The target was the ascorbate-specific PTS system EIIA component from Mycoplasmoidales.

Target sequence: MTSNDLIAFHKGNISWQESIRLAVSLLVKNNIAESGLADEIIKSTLKYGPYYVIAEKVALAHTAVCEYNKKPGMSLVIFENAIKFSENQKHEVNLLFCMSAIDSDSHMGILQKFANTLSQKDIVSKILNESDKTKIYEIFKGLI

Starting minibinder: GVKKIKQEIWTFFSLKHDGKEVAAFVRDNRANVHVKTDKGLKEVPLKNITDEDIEKILRDNEGDIDKILEIVEKLAQ

Co-folded model of the target and the binder:
């Protein structure tokens, strides 16, 4: 698996449901998850709201460990036009991460690394101003 | 012990004790609490909860992660 296979840029407007399917599709292409993961995440979002929109412009899409998680890993889709996860402007997202975890330890490990990475100064704007997937991958080494 | 990463609009807490673990993201008076116990992993979304509330729960109960899970599950009801 390479960083370029798990990171994508997207232009244009799409629904939050399609944004989840796109982020999961990167995991599927890399044998990290199966496509049913997208439906599970969408179902969880509809039930609980977009609880995984956790930082300005950033979401970590996930659901409970399920049969569709095959390997630990993460994808990132970078949206030029913000994805609206609800009518609340706080739920607008340009950086959509999607995680796959296969057990409790991989789940907790991903959360810790994600929080550490996102705590870096100006990290969101740095990624949004970067067009080189290789440079973006260097920021997220160990997550992706 | 309880570890805290405080950012402008979100806070992350983690706690490990006796092979059990808590991780929580808190933003906009909502939290998503992940708890690993001997029985597996549970994810508990909470409303009307501040980072101060979560911090107090974790610090008051850092030796008993099963108790933390019980508390957050009751808050989610």
């Amino acid at each position: 698996m390479t960083s370029n296979d798990l990171i994508a840029f997207h232009k244009g407007n799409i629904s939050w449901q399609e944004s989840i399917r796109l982020a999961v599709s990167l995991l599927v292409k890399n044998n990290i998850a199966e496509s049913g993961l997208a439906d599970e995440i969408i179902k969880s979002t509809l039930k609980y709201g977009p609880y995984y929109v956790i930082a300005e412009k950033v979401a970590l899409a996930h659901t409970a460990v399920c049969e569709y998680n095959k390997k630990p890993g993460m994808s990132l889709v970078i949206f030029e036009n913000a994805i609206k996860f609800s009518e609340n402007q706080k739920h607008e997202v340009n950086l959509l991460f999607c995680m796959s975890a296969i057990d409790s330890d991989s789940h907790m490990g991903i959360l810790q690394k994600f929080a550490n990475t996102l705590s870096q100064k100006d990290i969101v704007s740095k990624i949004l101003n970067e067009s080189d997937k290789t440079k973006i991958y260097e920021i997220f080494k160990g997550l992706i | 012990g309880v570890k805290k990463i405080k950012q402008e609009i979100w806070t992350f807490f983690s706690l490990k004790h006796d092979g059990k673990e808590v991780a929580a993201f808190v933003r906009d008076n909502r939290a998503n609490v992940h708890v690993k116990t001997d029985k597996g992993l549970k994810e508990v979304p909470l409303k009307n909860i501040t980072d101060e509330d979560i911090e107090k729960i974790l610090r008051d109960n850092e030796g008993d992660i099963d108790k933390i899970l019980e508390i957050v599950e009751k808050l989610a009801q």

All structures and outcomes described here are model predictions, and none was measured experimentally.

## Round 1: positions 12 and 28

Carrying tyrosine in place of Phe12 and serine in place of Asp28, the binder was predicted to bind like the parent sequence, the best design so far. On strand 2, Tyr12 gave up the target's Leu111 but hydrogen-bonded to Gln112. The loop serine lost the salt bridge to the target's Lys90, suggesting that this bridge was dispensable or its loss offset. Neither edit was kept.

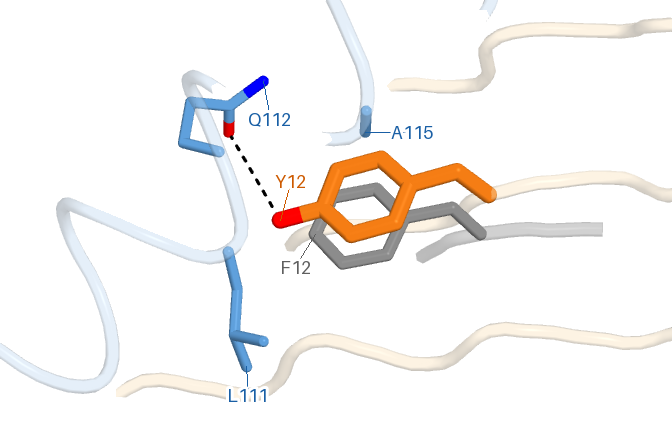
Tyrosine (orange) in place of Phe12 (gray), with the target's Leu111, Gln112 and Ala115 (blue). Throughout, dashed lines are the polar contacts of just the one model drawn; only those that persist from model to model count as bonds in the text.

## Round 2: positions 12 and 21

With leucine in place of Phe12 and alanine in place of Glu21, the complex was expected to form far less readily. Of the target's Leu111, Gln112 and Ala115, leucine reached only the last, while Ala21, on strand 3, hardly grazed Met108. Both smaller side chains covered less of that helix, which probably mattered.

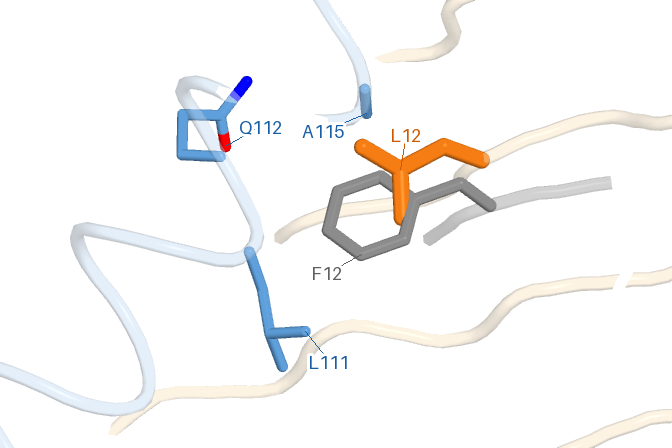
Leucine in place of Phe12, beside the target's Leu111, Gln112 and Ala115.

## Round 3: positions 25 and 41

Glutamate in place of Phe25, with valine in place of Leu41, gave a large loss in predicted affinity. Phe25, on strand 3, had rested against the target's Ile54, Leu111, Phe114 and Ala115, a hydrophobic patch ill suited to a charge; glutamate retained only Leu111. On strand 5, Val41 traded the target's His107 and Met108 for Ser104, and the binder shifted.

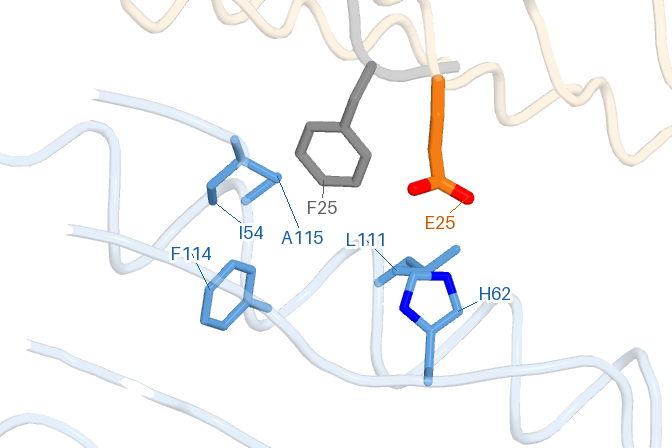
Glutamate in place of Phe25, near the target's Ile54, Leu111, Phe114 and Ala115.

## Round 4: positions 25 and 43

For glutamate in place of Phe25 with alanine in place of Glu43, the computed verdict was a severely impaired binder. It could not be placed reliably. Besides putting a charge at position 25, the pair removed a strand 5 side chain that had hydrogen-bonded to the target's His62 and touched Tyr51.

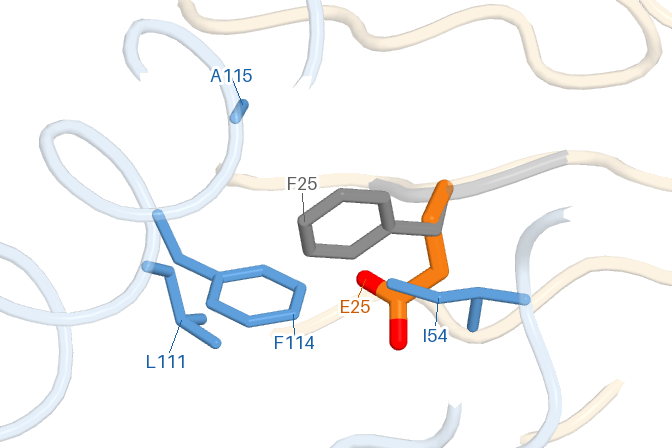
Glutamate in place of Phe25, overlaid on the earlier pose near the target's Ile54, Leu111, Phe114 and Ala115.

## Round 5: positions 36 and 43

Carrying histidine in place of Lys36 and tryptophan in place of Glu43, the binder was predicted to bind far worse. On strand 4, His36 hydrogen-bonded to the target's Ser104 but lost the salt bridge to Asp105. Trp43 left the target's His62 and spread over Ser44, Tyr48, Tyr51 and Ala64. The added packing apparently could not repay the lost polar pairings.

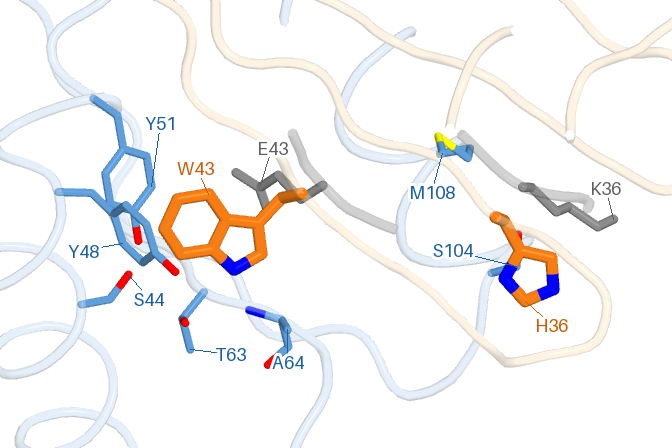
Tryptophan in place of Glu43 and histidine in place of Lys36, with the target's Tyr48, Tyr51, Ala64 and Ser104.

## Round 6: position 28

With valine in place of Asp28, the complex was expected to form much less readily, and its arrangement was uncertain. Serine had been tolerated in round 1, so losing the bridge to the target's Lys90 seemed insufficient explanation. A branched, hydrophobic side chain may have suited this loop poorly.

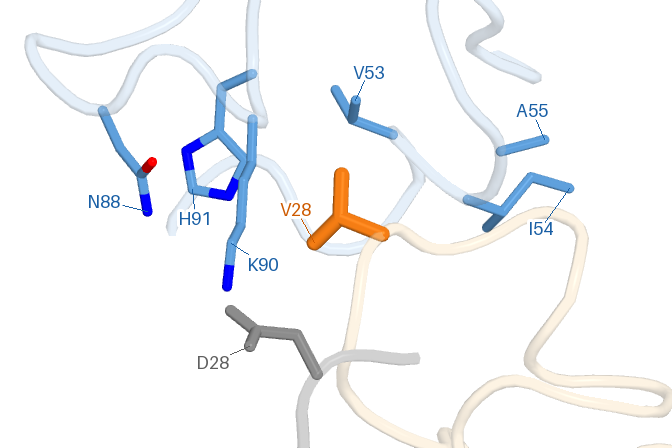
Valine in place of Asp28, overlaid on the earlier pose near the target's Asn88, Lys90 and His91.

## Round 7: positions 12 and 25

Leucine in place of Phe12, with methionine in place of Phe25, caused a steep fall in predicted affinity. No dependable pose emerged. Both replacements were hydrophobic, hinting that the surface around the target's Leu111 and Ala115 needed the size or flatness of at least one ring.

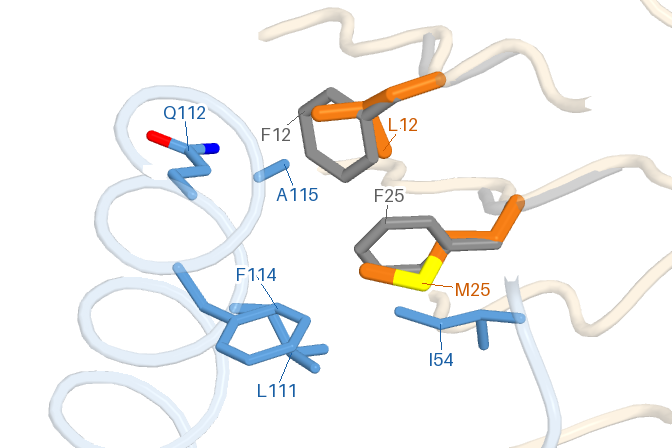
Methionine in place of Phe25 and leucine in place of Phe12, with the target's Ile54, Leu111, Gln112, Phe114 and Ala115.

## Round 8: position 8

For lysine in place of Glu8, the computed verdict was an improved binder. Neither side chain at this loop position touched the target steadily, and the binder's Phe25 even lost the target's Leu111. The contacts did not explain the gain, though longer-range electrostatics might. This variant became the parent sequence.

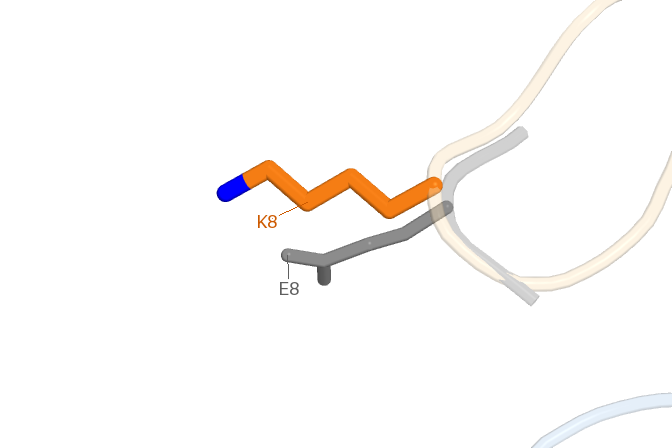
Lysine in place of Glu8, with no target residue close enough to draw.

## Round 9: positions 27 and 34

Carrying tyrosine in place of Arg27 and serine in place of His34, the binder was predicted to bind better. On strand 3, Tyr27 lay along the target's loop from Val53 to Glu56 and kept the hydrogen bond to Lys90's backbone. On strand 4, Ser34 retained the target's Met108 but lost His62, His107 and Leu111.

Nearby, the binder's Asn32 and Asp28 gained hydrogen bonds to the target's His62 and Asn88, respectively. Broader ring packing, relieved crowding or both may have helped. Both edits were carried forward.

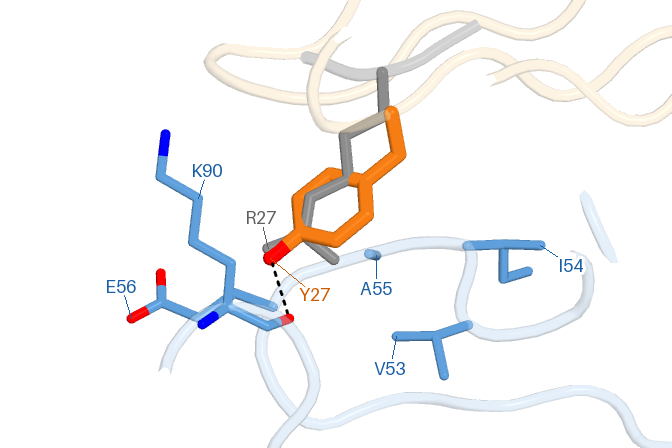
Tyrosine in place of Arg27, with the target's Val53, Ile54, Ala55, Glu56 and Lys90.

## Round 10: position 53

With glutamate in place of Asp53, the complex was expected to form about as readily. This position in the binder's first helix kept its charge and made no lasting target contact either way. The parent sequence stood.

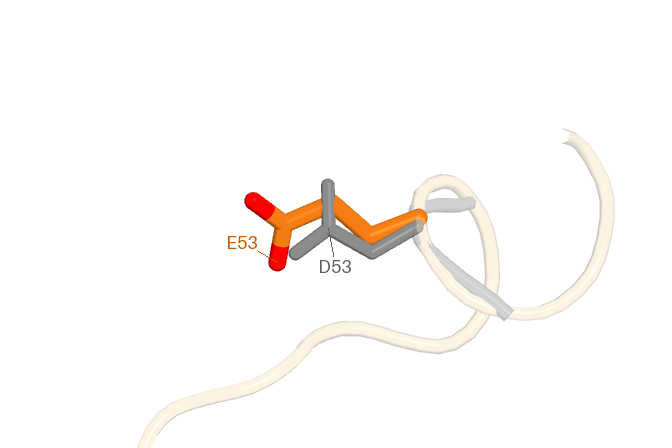
Glutamate in place of Asp53, with no target residue within drawing range.

## Round 11: positions 25 and 27

Leucine in place of Phe25, with glutamate in place of Tyr27, brought a large loss in predicted affinity. The binder's placement became uncertain. Both rings flanking the target's Ile54 were gone, and the new carboxylate may also have been repelled by the target's Glu56.

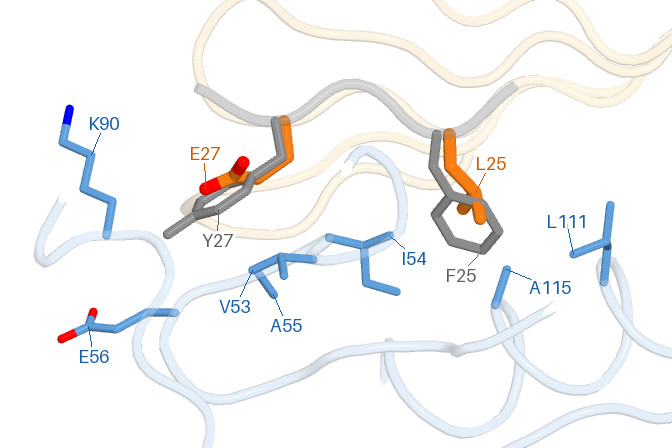
Glutamate in place of Tyr27 and leucine in place of Phe25, with the target's Ile54, Glu56, Lys90 and Leu111.

## Round 12: position 28

For asparagine in place of Asp28, the computed verdict was an equivalent binder. Asn28 still leaned on the target's Lys90, without the salt bridge or the hydrogen bond to Asn88. Together with serine and valine, this suggested that a small polar residue mattered more than charge. Asp28 stayed.

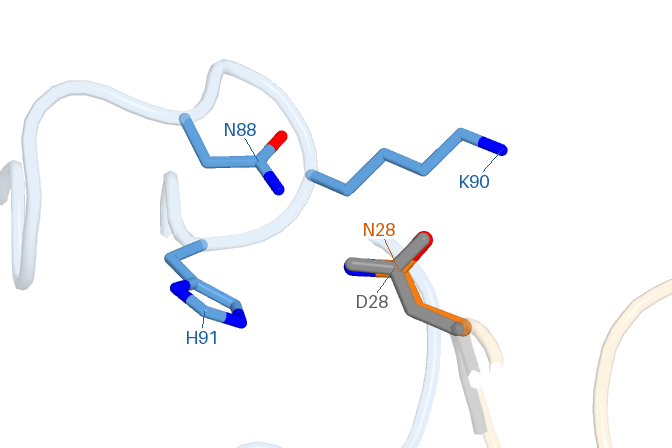
Asparagine in place of Asp28, beside the target's Asn88, Lys90 and His91.

## Round 13: positions 30 and 34

Carrying tyrosine in place of Arg30 and arginine in place of Ser34, the binder was predicted to bind worse. On strand 4, Tyr30 extended its packing from the target's His91 to Gly49, Pro50 and Tyr51, while Arg34 hydrogen-bonded to the target's His62, His107 and Thr63 backbone. However, the binder's Lys36 switched from the target's Asp105 to Asp103, and Phe25 lost the target's Leu111. The extra bulk may have disturbed more useful contacts.

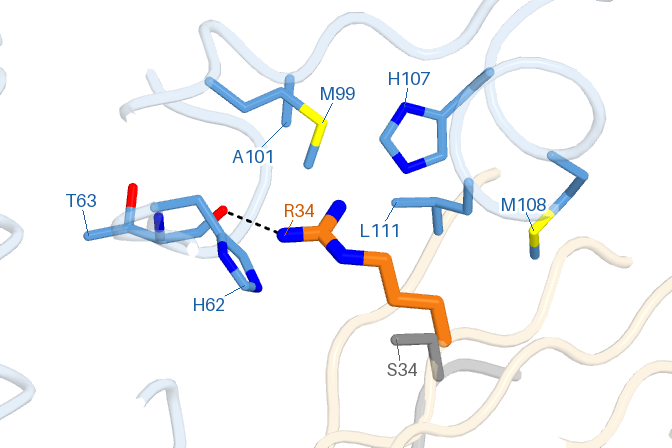
Arginine in place of Ser34, among the target's His62, Thr63, His107, Met108 and Leu111.

## Round 14: positions 5 and 9

With alanine in place of both Ile5 and Ile9, the complex was expected to form about as readily. Position 5, on strand 1, let go of the target's Ala115 and Asn116, and loop position 9 left Glu56. That packing evidently contributed little. Neither edit was adopted.

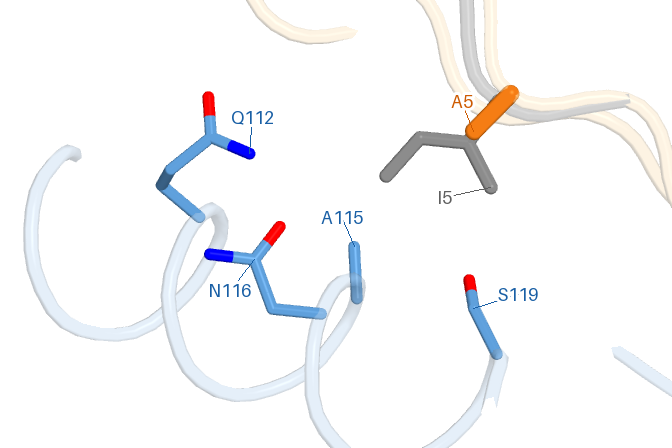
Alanine in place of Ile5, near the target's Gln112, Ala115, Asn116 and Ser119.

## Round 15: position 36

Asparagine in place of Lys36 lowered predicted affinity sharply. The shorter, neutral side chain lost the target's Ser104 and Asp105, and the binder shifted, shedding contacts with the target's Glu56 and Ser119 too. The lysine appeared to anchor the whole pose.

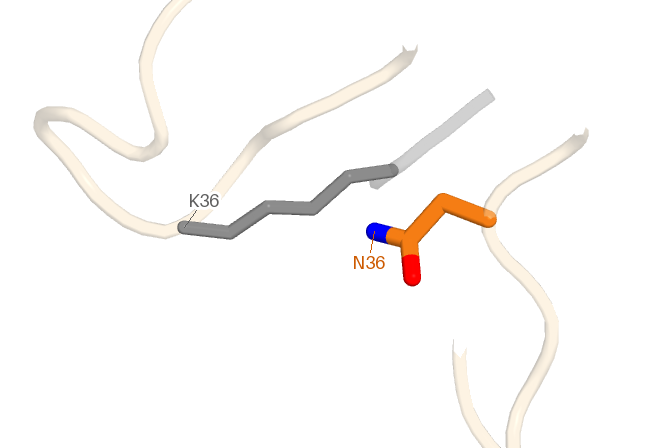
Asparagine in place of Lys36, with the old binder overlaid on the new pose and no target residue close enough to draw.

## Round 16: positions 9 and 72

For aspartate in place of Ile9 with alanine in place of Val72, the computed verdict was an improved binder. Asp9 replaced packing against the target's Glu56 with a hydrogen bond to its backbone, despite the like charges, and the binder's Trp10 regained the target's Ala115. Position 72, in the second helix, made no steady target contact. The hydrogen bond was a plausible cause, but neither edit was tested alone. Both entered the parent sequence.

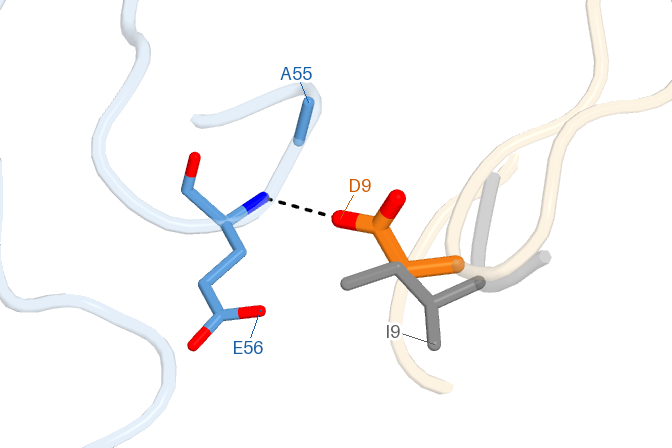
Aspartate in place of Ile9, beside the target's Ala55 and Glu56.

## Round 17: position 36

Carrying phenylalanine in place of Lys36, the binder was predicted to bind worse. The ring still touched the target's Ser104 but could not pair with Asp105, and the binder's Leu41 lost its backbone hydrogen bond to Ser104. Packing seemed a poor substitute for charge.

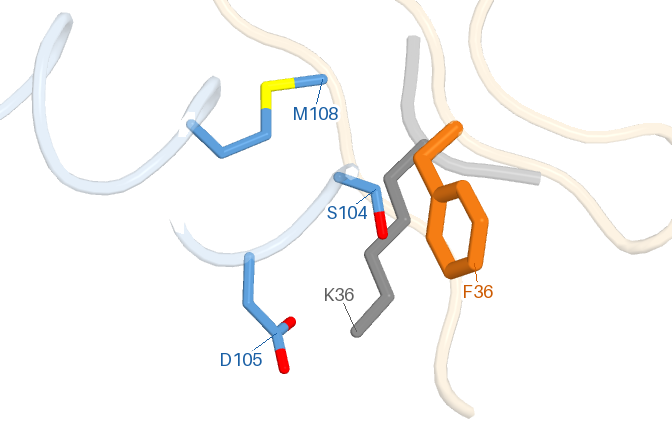
Phenylalanine in place of Lys36, with the target's Ser104, Asp105 and Met108.

## Round 18: positions 21 and 36

With valine in place of Glu21 and phenylalanine in place of Lys36, the complex was expected to form less readily. Valine met the target's Met108 as glutamate had, and the bridge to Asp105 was again missing. The resemblance to round 17 pointed to position 36 as the cause.

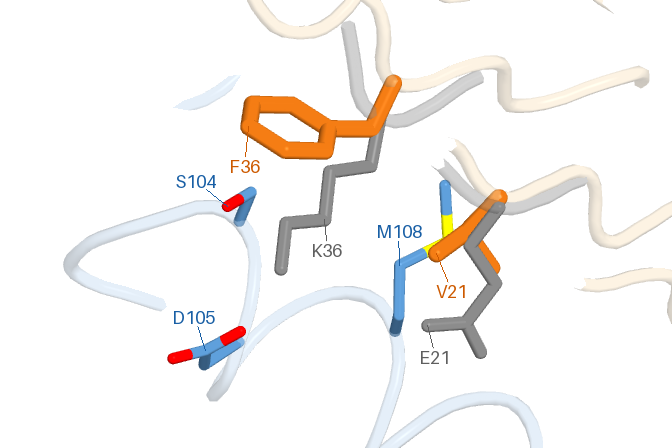
Phenylalanine in place of Lys36 and valine in place of Glu21, with the target's Ser104, Asp105 and Met108.

## Round 19: position 7

Methionine in place of Gln7 left predicted affinity about level. Both side chains at this loop position rested on the target's Ser119, so polarity seemed unimportant there. The edit was not kept.

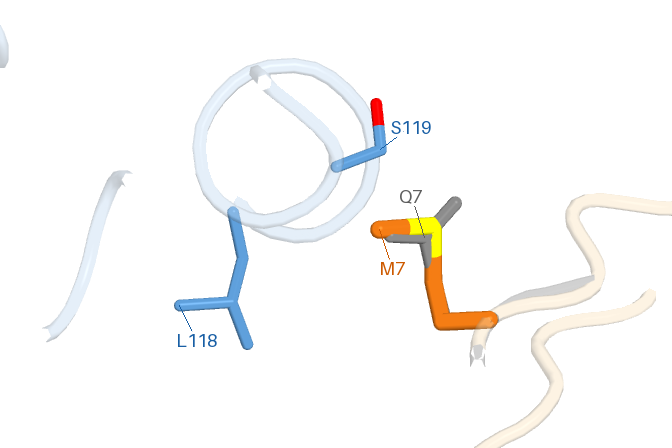
Methionine in place of Gln7, beside the target's Leu118 and Ser119.

## The final design

The best design came from round 16 and was predicted to bind far better than the start, with a confidently modelled interface. It carried lysine in place of Glu8, aspartate in place of Ile9, tyrosine in place of Arg27, serine in place of His34 and alanine in place of Val72.

Final sequence: GVKKIKQKDWTFFSLKHDGKEVAAFVYDNRANVSVKTDKGLKEVPLKNITDEDIEKILRDNEGDIDKILEIAEKLAQ

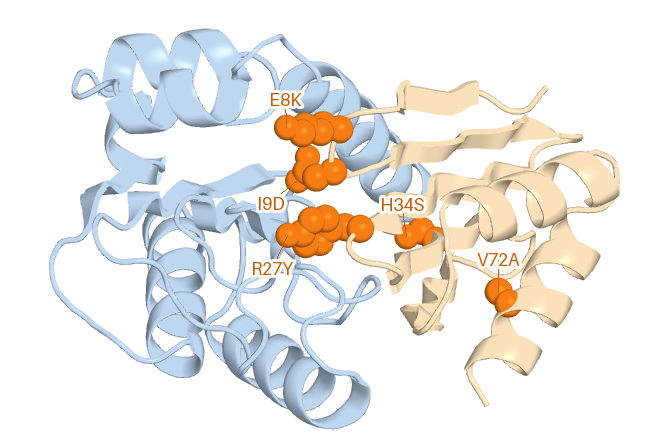
The final complex, with the target pale blue, the binder pale orange and side chains that differ from the start as orange spheres.

## What this target wants

The predictions favored aromatic rings at binder positions 12 and 25, covering the target's Ile54, Leu111 and Ala115. Every variant with a nonaromatic residue at either position fared far worse, though each carried a second edit. Trp10, never varied, extended this packing to the target's Leu118.

Around that core, they favored Lys36 opposite the target's Asp105, a small polar residue at 28, and Tyr27 along the target's Val53 to Glu56 loop, paired with a small Ser34. Lys8 helped for unclear reasons, as did Asp9 together with Ala72. The binder's Leu41 and Glu43, near the target's His107, looked worth preserving, although neither was tested alone. Positions 5, 7 and 53 appeared forgiving.

The predictions argued against charge at 25, valine at 28, losing the lysine at 36, and adding bulk at the expense of established contacts.